Designing a minibinder against an Albimonas DUF3168 protein

A phenylalanine on a target helix sits at the center of this site, with small alanine and valine side chains beside it and a loop bearing a tryptophan and two aspartates nearby. The target is a DUF3168 domain-containing protein from Albimonas, possibly just one domain of it. Every structure and binding outcome described here is computed, not measured.

Target sequence: MSYEASAALQAAIFVTLSGSLELAALTGDRIWDTPPHEDGTGHEAGIYVLIGEERVSDWSAQGLRGSAHEVEISVLAEDAGFAAAKEAAGLIDALITGALPPLSSGRVASVDFVGARARREKDGGRRIDLRFRFRIEH

The starting binder has 86 residues and meets the site through its third and fourth helices: QARRRSRTSRLFDRIYEAYKNGDFERARREMRRLFRAGGFNSEFAEALIAYVDAAEERGQPDVDGFKRVLRRLFIRRRRRSRRRSQ

Computed backbone of the complex, before any changes:
């Protein structure tokens, strides 16, 4: 079942992004995996990273059992320039498609960058959504 | 309470110092104590152990990277406190 692999993948992503000196220079400690913004936490100034929603589907080939995990990782910048957000997005891409630490559940067979979309929020903020596809063998 | 919070902070410092000095067995022991005391998610515990294992395999710890990982995990844990999220 892919749910344990999903939690292991999220932890590996968080640790990988957290360990980068170059990313920290842009985001500070603002790498979040908690979606609620009810208390205004998501509106703080500066650049921050949100490890977003995950879509999990069955992926099996030639008797191998596995799952495909699409994870969205977003860079949000309200008062910082769009250029810094693009720089952070490039670093995230390099980190995620590089070598993740071993998962506690499952094995990453491949990582693919699916795409990026830059957009302006209704409140004037800048947002870059990165989408990655992980294929995990059980 | 203040003693428990102070204990967690001291465990964090001991883990970091052990890792910095290359005492990987001690770092793992102190991490297990932290996990028990703090109720850390097992997936993050395994990710931290992977950091120690990788450093031991290379013989060259990334001290600054590990420090950043530990600090962010504590910040994340405090913000995601189950008392606040309930």
């Amino acid at each position: 079942m892919s749910y344990e692999a999903s939690a292991a993948l999220q932890a590996a992503i968080f640790v990988t992004l957290s360990g980068s000196l170059e990313l920290a220079a842009l985001t500070g400690d603002r790498i979040w995996d908690t979606p609620p913004h009810e208390d205004g936490t998501g509106h703080e100034a500066g650049i921050y990273v949100l490890i977003g929603e995950e879509r999990v589907s069955d992926w099996s080939a030639q008797g191998l059992r596995g799952s495909a995990h699409e994870v969205e990782i977003s860079v949000l910048a309200e008062d910082a320039g769009f250029a810094a957000a693009k720089e952070a997005a490039g670093l995230i891409d390099a980190l995620i498609t590089g070598a993740l630490p071993p998962l506690s559940s499952g094995r990453v067979a491949s990582v693919d960058f699916v795409g990026a979309r830059a957009r302006r929020e209704k409140d004037g903020g800048r947002r870059i959504d990165l989408r990655f596809r992980f294929r995990i063998e059980h | 309470q203040a003693r428990r919070r102070s204990r967690t902070s001291r465990l964090f410092d001991r883990i970091y110092e052990a890792y910095k000095n290359g005492d990987f067995e001690r770092a793992r022991r102190e991490m297990r104590r932290l996990f028990r005391a703090g109720g850390f998610n097992s997936e993050f515990a395994e990710a931290l152990i992977a950091y120690v294992d990788a450093a031991e395999e290379r013989g060259q710890p990334d001290v600054d990277g590990f420090k950043r990982v530990l600090r962010r995990l504590f910040i994340r844990r405090r913000r995601r406190s189950r008392r606040r999220s309930q």

Each round mutates the best design so far. Mutated residues always belong to the binder, and the residues they touch belong to the target.

Round 1. Glu46 goes to Asp, Tyr51 to Val and Arg80 to Ile. The original side chains rest on Ser104, rest on Val15 and form a salt bridge with Asp33, respectively. My read of the prediction is a probable loss in affinity, so the starting design stays. The variant has no reliable placement on the target. Isoleucine cannot pair with a carboxylate, and the other replacements shorten the binder's reach, so any of them could contribute.

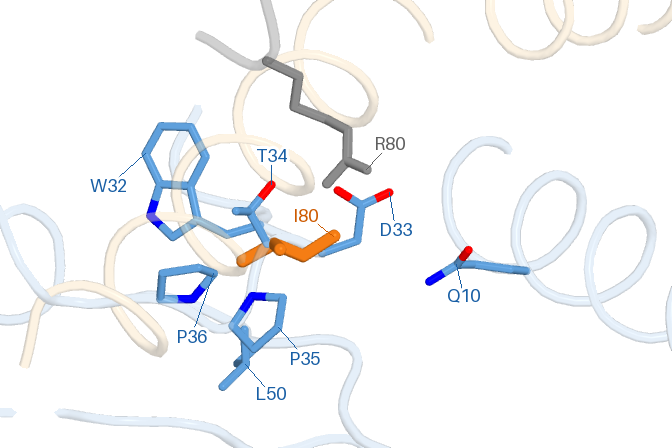
Arg80 to Ile, overlaid on the earlier pose near target Trp32 and Asp33, with the old side chain gray, the new one orange and target residues blue. These views use one predicted model apiece and draw its polar contacts as dashes; only those that persist from model to model count as bonds in the text.

Round 2. Glu43 goes to Ala, Phe44 to Tyr and Arg76 to Leu. Glu43 touches Ala7 and Ala8, Phe44 touches Ala11 and Phe14, and Arg76 lies against Phe14 while pairing with Asp33. The modelled interface is plausibly more stable, and all three mutations carry forward. Ala43 keeps Ala7, Leu76 keeps Phe14 but gives up the salt bridge, and Tyr44 adds a hydrogen bond to Asp33 while retaining its packing. Removing charge from a nonpolar patch while still giving Asp33 a partner may explain the gain.

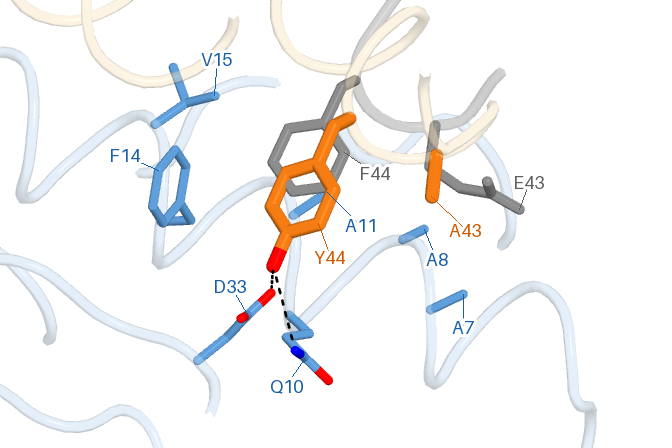
Phe44 to Tyr and Glu43 to Ala, with target Ala7, Ala11, Phe14 and Asp33.

Round 3. Arg71 goes to Asn, Arg79 to Gln and Arg82 to Phe. Arg71 pairs with Asp29, Arg79 grazes Trp32, and Arg82 has no consistent partner. The complex is predicted to bind much less tightly than the best design so far, and the variant is dropped. Its position is uncertain, but removing so much positive charge near an acidic loop may be costly.

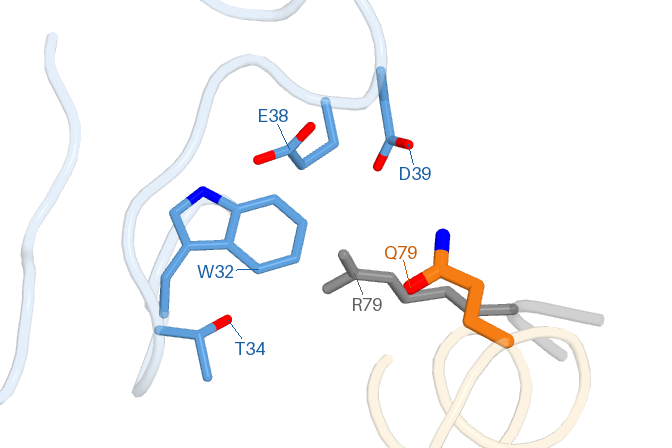
Arg79 to Gln, overlaid on the earlier pose near target Trp32 and Thr34.

Round 4. Ala47 goes to Ile, Tyr51 to Met and Arg68 to Lys. Ala47 sits against Ala11 and Tyr51 against Val15, while Arg68 touches Leu21 and hydrogen-bonds to the Gly19 backbone. Carrying these, the binder is expected to interact far more weakly, so none is kept. No dependable arrangement emerges. A branched isoleucine may crowd a spot where alanine lets the helices approach closely.

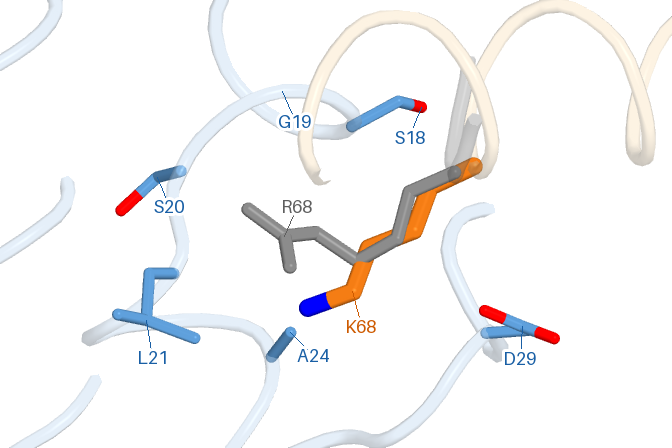
Arg68 to Lys, overlaid on the earlier pose near target Gly19 and Leu21.

Round 5. Tyr44 goes to Glu and Tyr51 to Phe. Tyr44 covers Ala11 and Phe14 and bonds to Asp33, while Tyr51 touches Val15. Against the best design so far, predicted binding is judged much worse, and the pair is discarded. The model cannot place the binder with confidence. Glutamate is the likelier cause, since it removes a ring and brings negative charge toward Asp33.

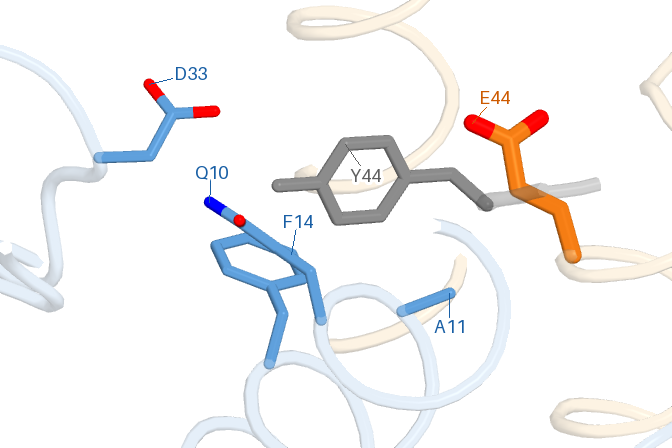
Tyr44 to Glu, with target Ala11, Phe14 and Asp33.

Round 6. Leu48 goes to Tyr, Ala50 to Met and Arg68 to Tyr. Leu48 and Ala50 only brush Val15 and Pro102, respectively, while Arg68 reaches Gly19 and Leu21. Here the prediction reads as a large loss in affinity, and nothing carries forward. There is no trustworthy complex to inspect. Added bulk at positions 48 and 50 might disturb the interface or the binder's own fold.

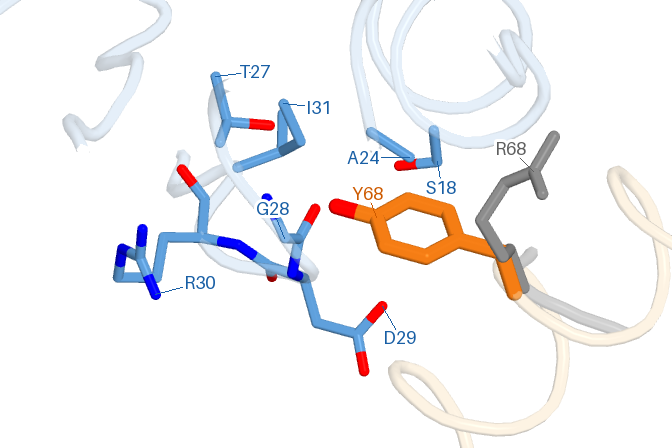
Arg68 to Tyr, overlaid on the earlier pose near target Ser18, Ala24 and Asp29.

Round 7. Leu73 goes to Lys and Leu76 to Phe. Both leucines press against Phe14. The computed interface is plausibly far less stable, so the leucines stay. The binder finds no clear seat. Lysine would put a charge against a hydrophobic ring, and phenylalanine may be too large for the space beside it.

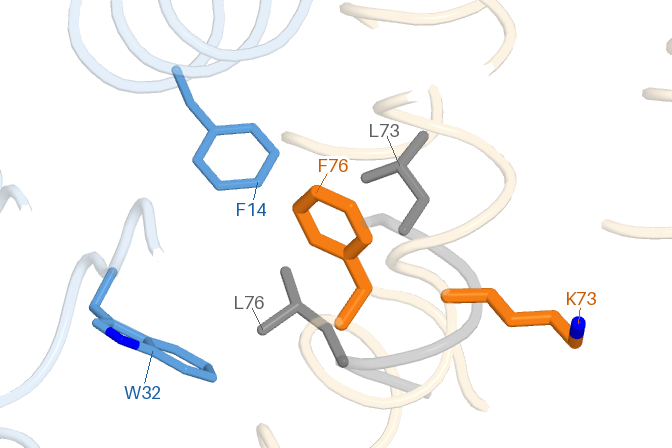
Leu76 to Phe and Leu73 to Lys, overlaid on the earlier pose near target Phe14 and Trp32.

Round 8. Tyr44 goes to Asn, Gly65 to Thr and Leu73 to Ile. Tyr44 spans Ala11, Phe14 and Asp33, Gly65 skims Gly19, and Leu73 touches Phe14. This complex is predicted to bind much less tightly and is set aside. Its geometry is unresolved. Asparagine is probably too short and polar to replace tyrosine, though the two branched replacements could also hurt the fit.

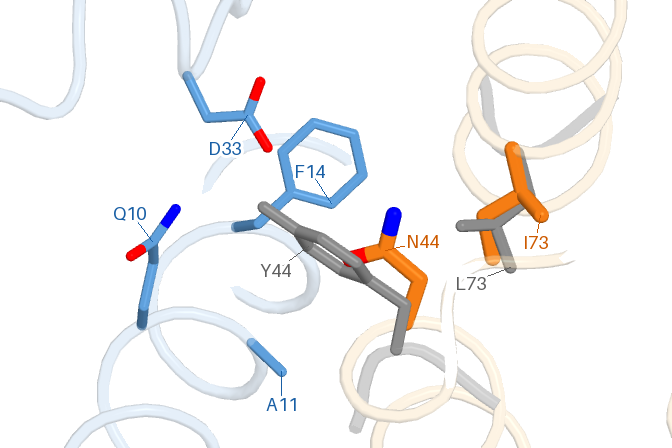
Tyr44 to Asn and Leu73 to Ile, overlaid on the earlier pose near target Phe14 and Asp33.

Round 9. Tyr44 goes to Leu and Arg79 to Ser. The tyrosine contacts Ala11, Phe14 and Asp33, and the arginine lightly touches Trp32. With these mutations the expected interaction is far weaker, and neither is retained. No convincing binding mode appears. Leucine is hydrophobic but lacks both ring and hydroxyl, suggesting that greasiness alone may not suffice here, although Ser79 could share the blame.

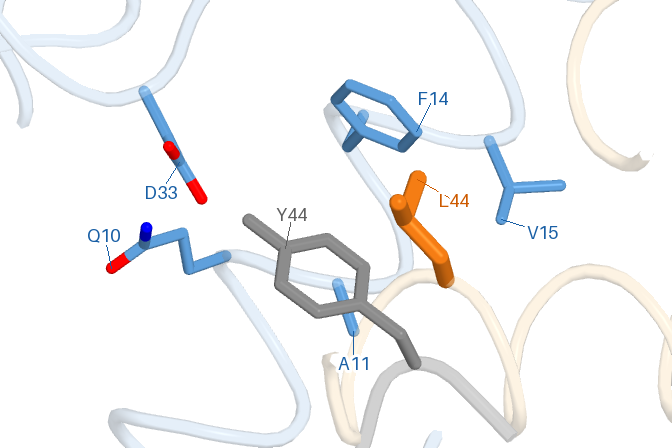
Tyr44 to Leu, overlaid on the earlier pose near target Ala11, Phe14 and Asp33.

Round 10. Ala47 goes to Arg, Tyr51 to Leu and Arg68 to His. The existing residues meet Ala11, Val15, and Gly19 and Leu21, respectively. The variant's computed binding is judged much worse, so the round 2 design stands. Again the placement is unreliable. As in round 4, crowding at position 47 is plausible, but both rounds also change positions 51 and 68.

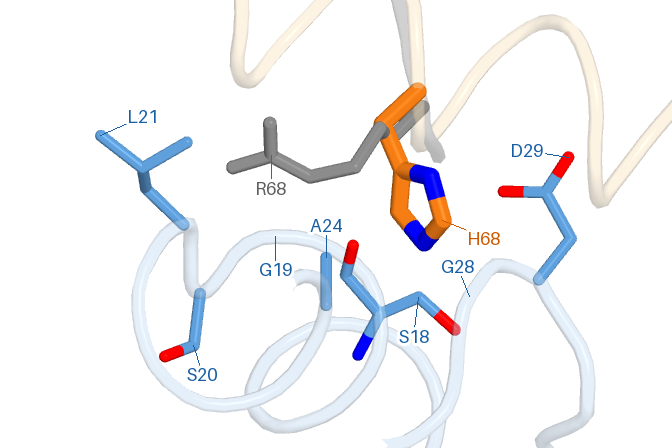
Arg68 to His, overlaid on the earlier pose near target Ser18, Gly19 and Leu21.

Round 11. Arg68 goes to Ser and Val69 to Ile. Arg68 bonds to the Gly19 backbone and touches Leu21, while Val69 lies on Val15 and Ser18. My read of this prediction is a large gain in affinity, and both mutations are kept. Ser68 hydrogen-bonds to the Ser18 backbone, and Ile69 extends its packing to Gly19. The binder's Asp64, Arg71 and Leu76 gain packing against the target's Leu21, Asp29 and Asp33, respectively. A small polar residue beside a slightly larger hydrophobic one may let the fourth helix settle more snugly, though their contributions cannot be separated.

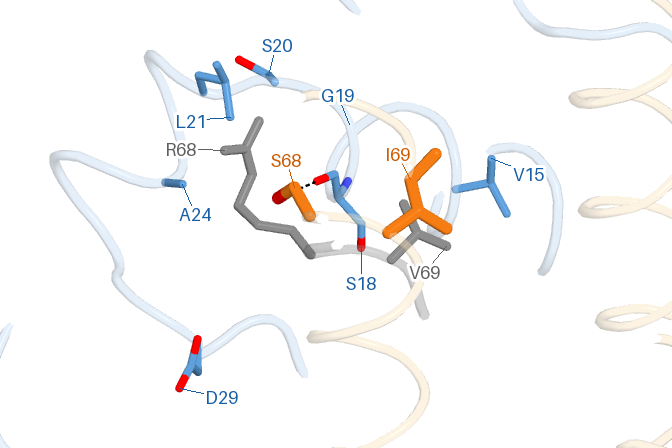
Arg68 to Ser and Val69 to Ile, with target Val15, Ser18, Gly19 and Leu21.

Round 12. Tyr44 goes to Phe, Tyr51 to Gln and Ser68 to Val. Tyr44 now bonds to Gln10 as well as Asp33 while covering Ala11 and Phe14. Tyr51 touches Val15, and Ser68 bonds to the Ser18 backbone. The modelled interface is plausibly much less stable, and the variant is dropped. It has no well-defined position. Each mutation removes a hydroxyl, and those at 44 and 68 were bonding to the target, which may account for the loss.

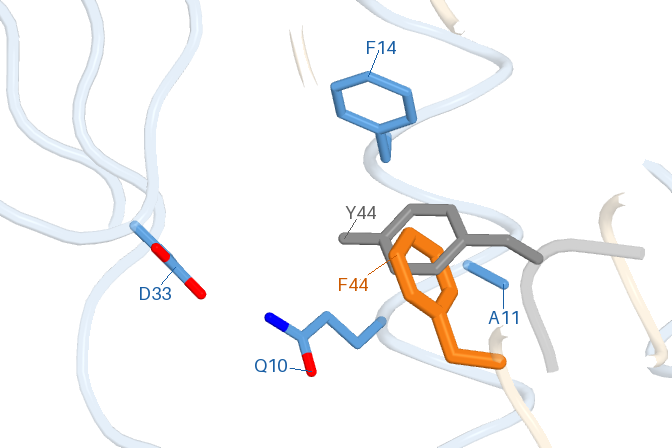
Tyr44 to Phe, with target Gln10, Phe14 and Asp33.

Round 13. Leu73 goes to Lys, Arg79 to Phe and Arg80 to His. Leu73 touches Phe14, and Arg80 pairs with Asp33. Arg79 now lies against Trp32 and Pro36 and bonds to the Thr34 and Pro35 backbone. The complex is predicted to bind far less tightly, so none carries forward. The model offers no firm arrangement. Likely costs include a charge beside Phe14, lost backbone bonds and a poorer partner for Asp33.

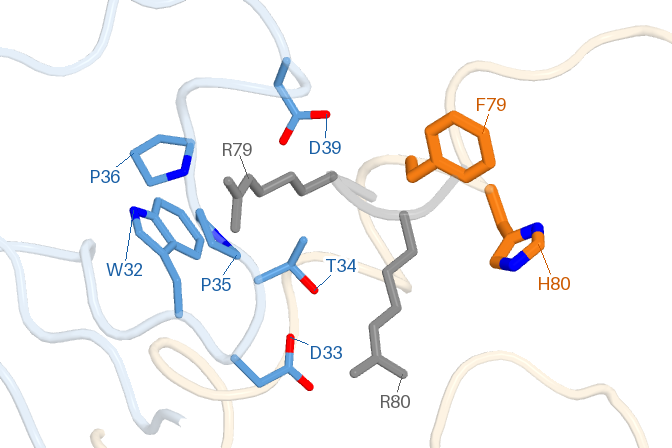
Arg79 to Phe and Arg80 to His, overlaid on the earlier pose near target Trp32, Asp33 and Pro36.

Round 14. Arg71 goes to Tyr, Arg80 to Glu and Arg83 to Val. Arg71 and Arg80 form salt bridges with Asp29 and Asp33, respectively, and Arg83 grazes Thr34. Carrying these, the binder is expected to interact much more weakly, and the arginines stay. The docking is uncertain, but glutamate at 80 would probably turn attraction to Asp33 into repulsion.

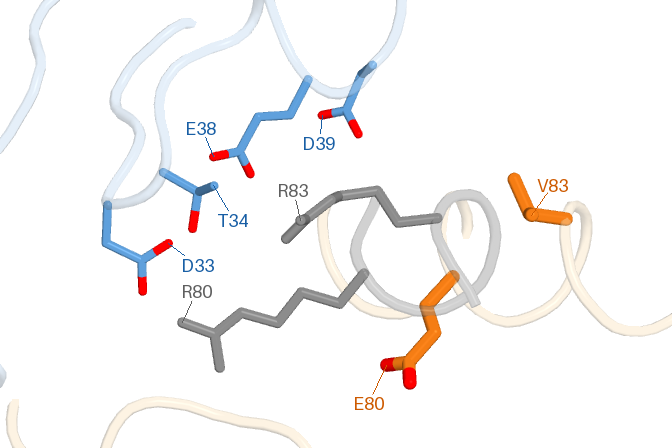
Arg83 to Val and Arg80 to Glu, overlaid on the earlier pose near target Asp33 and Thr34.

Round 15. Arg72 goes to Ser, Ile75 to Ala and Arg79 to His. Arg72 touches Phe14, Ser18 and Ala24 and bonds to the Gly28 backbone. Ile75 rests on Asp29 and Trp32, and Arg79 engages Trp32 and Thr34 through Pro36. Predicted binding is judged better, and all three are kept. Ser72 touches Phe14 and Asp29, Ala75 keeps its predecessor's partners, and His79 retains Trp32, Pro36 and the Thr34 bond. The binder's Arg83 gains packing on Thr34 and a bond to the Pro35 backbone, while Ile69 leaves Val15 and Arg71 loses Asp29. Smaller side chains may let the helix lie closer to the loop, and the Asp29 salt bridge appears dispensable here.

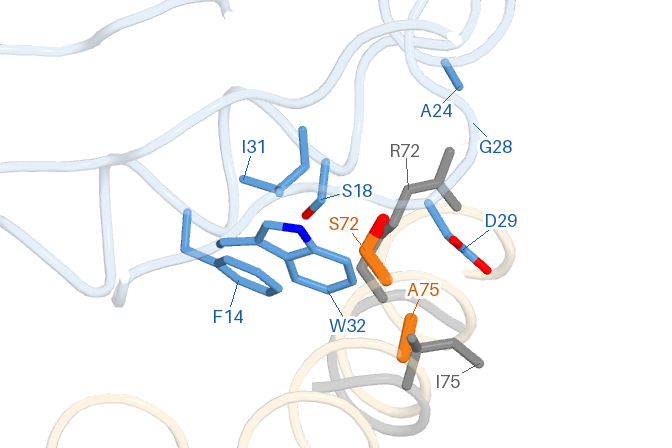
Arg72 to Ser and Ile75 to Ala, with target Phe14, Asp29 and Trp32.

Round 16. Tyr44 goes to Phe and Glu46 to Asp. Tyr44 bonds to Gln10 and Asp33 while packing on Ala11 and Phe14, and Glu46 touches and hydrogen-bonds to Ser104. I read the prediction as a large loss in affinity, so both are discarded. The variant cannot be placed reliably. Phenylalanine cannot make tyrosine's hydrogen bonds, and aspartate may fall short of Ser104. Since the starting design docks with Phe44, the missing hydroxyl may not be the whole explanation.

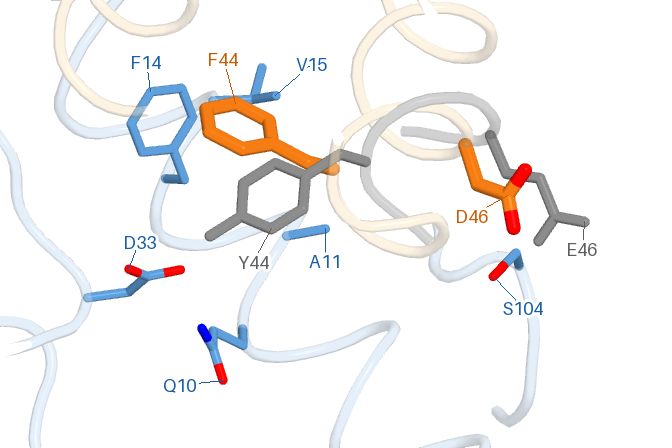
Tyr44 to Phe and Glu46 to Asp, overlaid on the earlier pose near target Gln10, Asp33 and Ser104.

The best design overall comes from round 15 and includes the mutations of rounds 2 and 11. Its interface is confidently modelled, and its predicted binding is far better than that of the start.

Final sequence: QARRRSRTSRLFDRIYEAYKNGDFERARREMRRLFRAGGFNSAYAEALIAYVDAAEERGQPDVDGFKSILRSLFALRRHRSRRRSQ

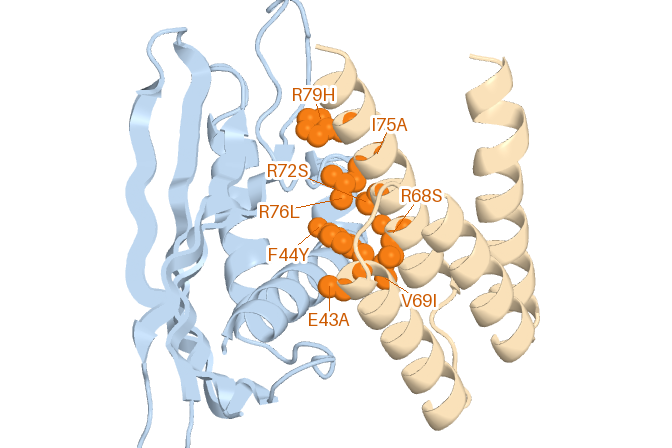
The final complex, with the target pale blue, the binder pale orange and side chains that differ from the start as orange spheres.

What does this target want? The predictions favor a hydrophobic collar around its Phe14, built from the binder's Tyr44, Leu73 and Leu76, with the tyrosine hydroxyl reaching target Gln10 and Asp33. They favor small binder residues where the chains approach closely: alanine at 43, 47 and 75, and serine at 68 and 72, with Ile69 against target Ser18 and Gly19. Along the target loop, they favor the binder's His79 against Trp32, Arg80 paired with Asp33, and Arg83 bonding to the backbone. The binder's Glu46 and Tyr51 hold the edges at target Ser104 and Val15.

The predictions argue against lysine at binder position 73, acidic residues facing target Asp33, bulk at 47, and replacing Tyr44. Because every round changes several residues together, these preferences are inferences from combinations, and none is established for a single mutation.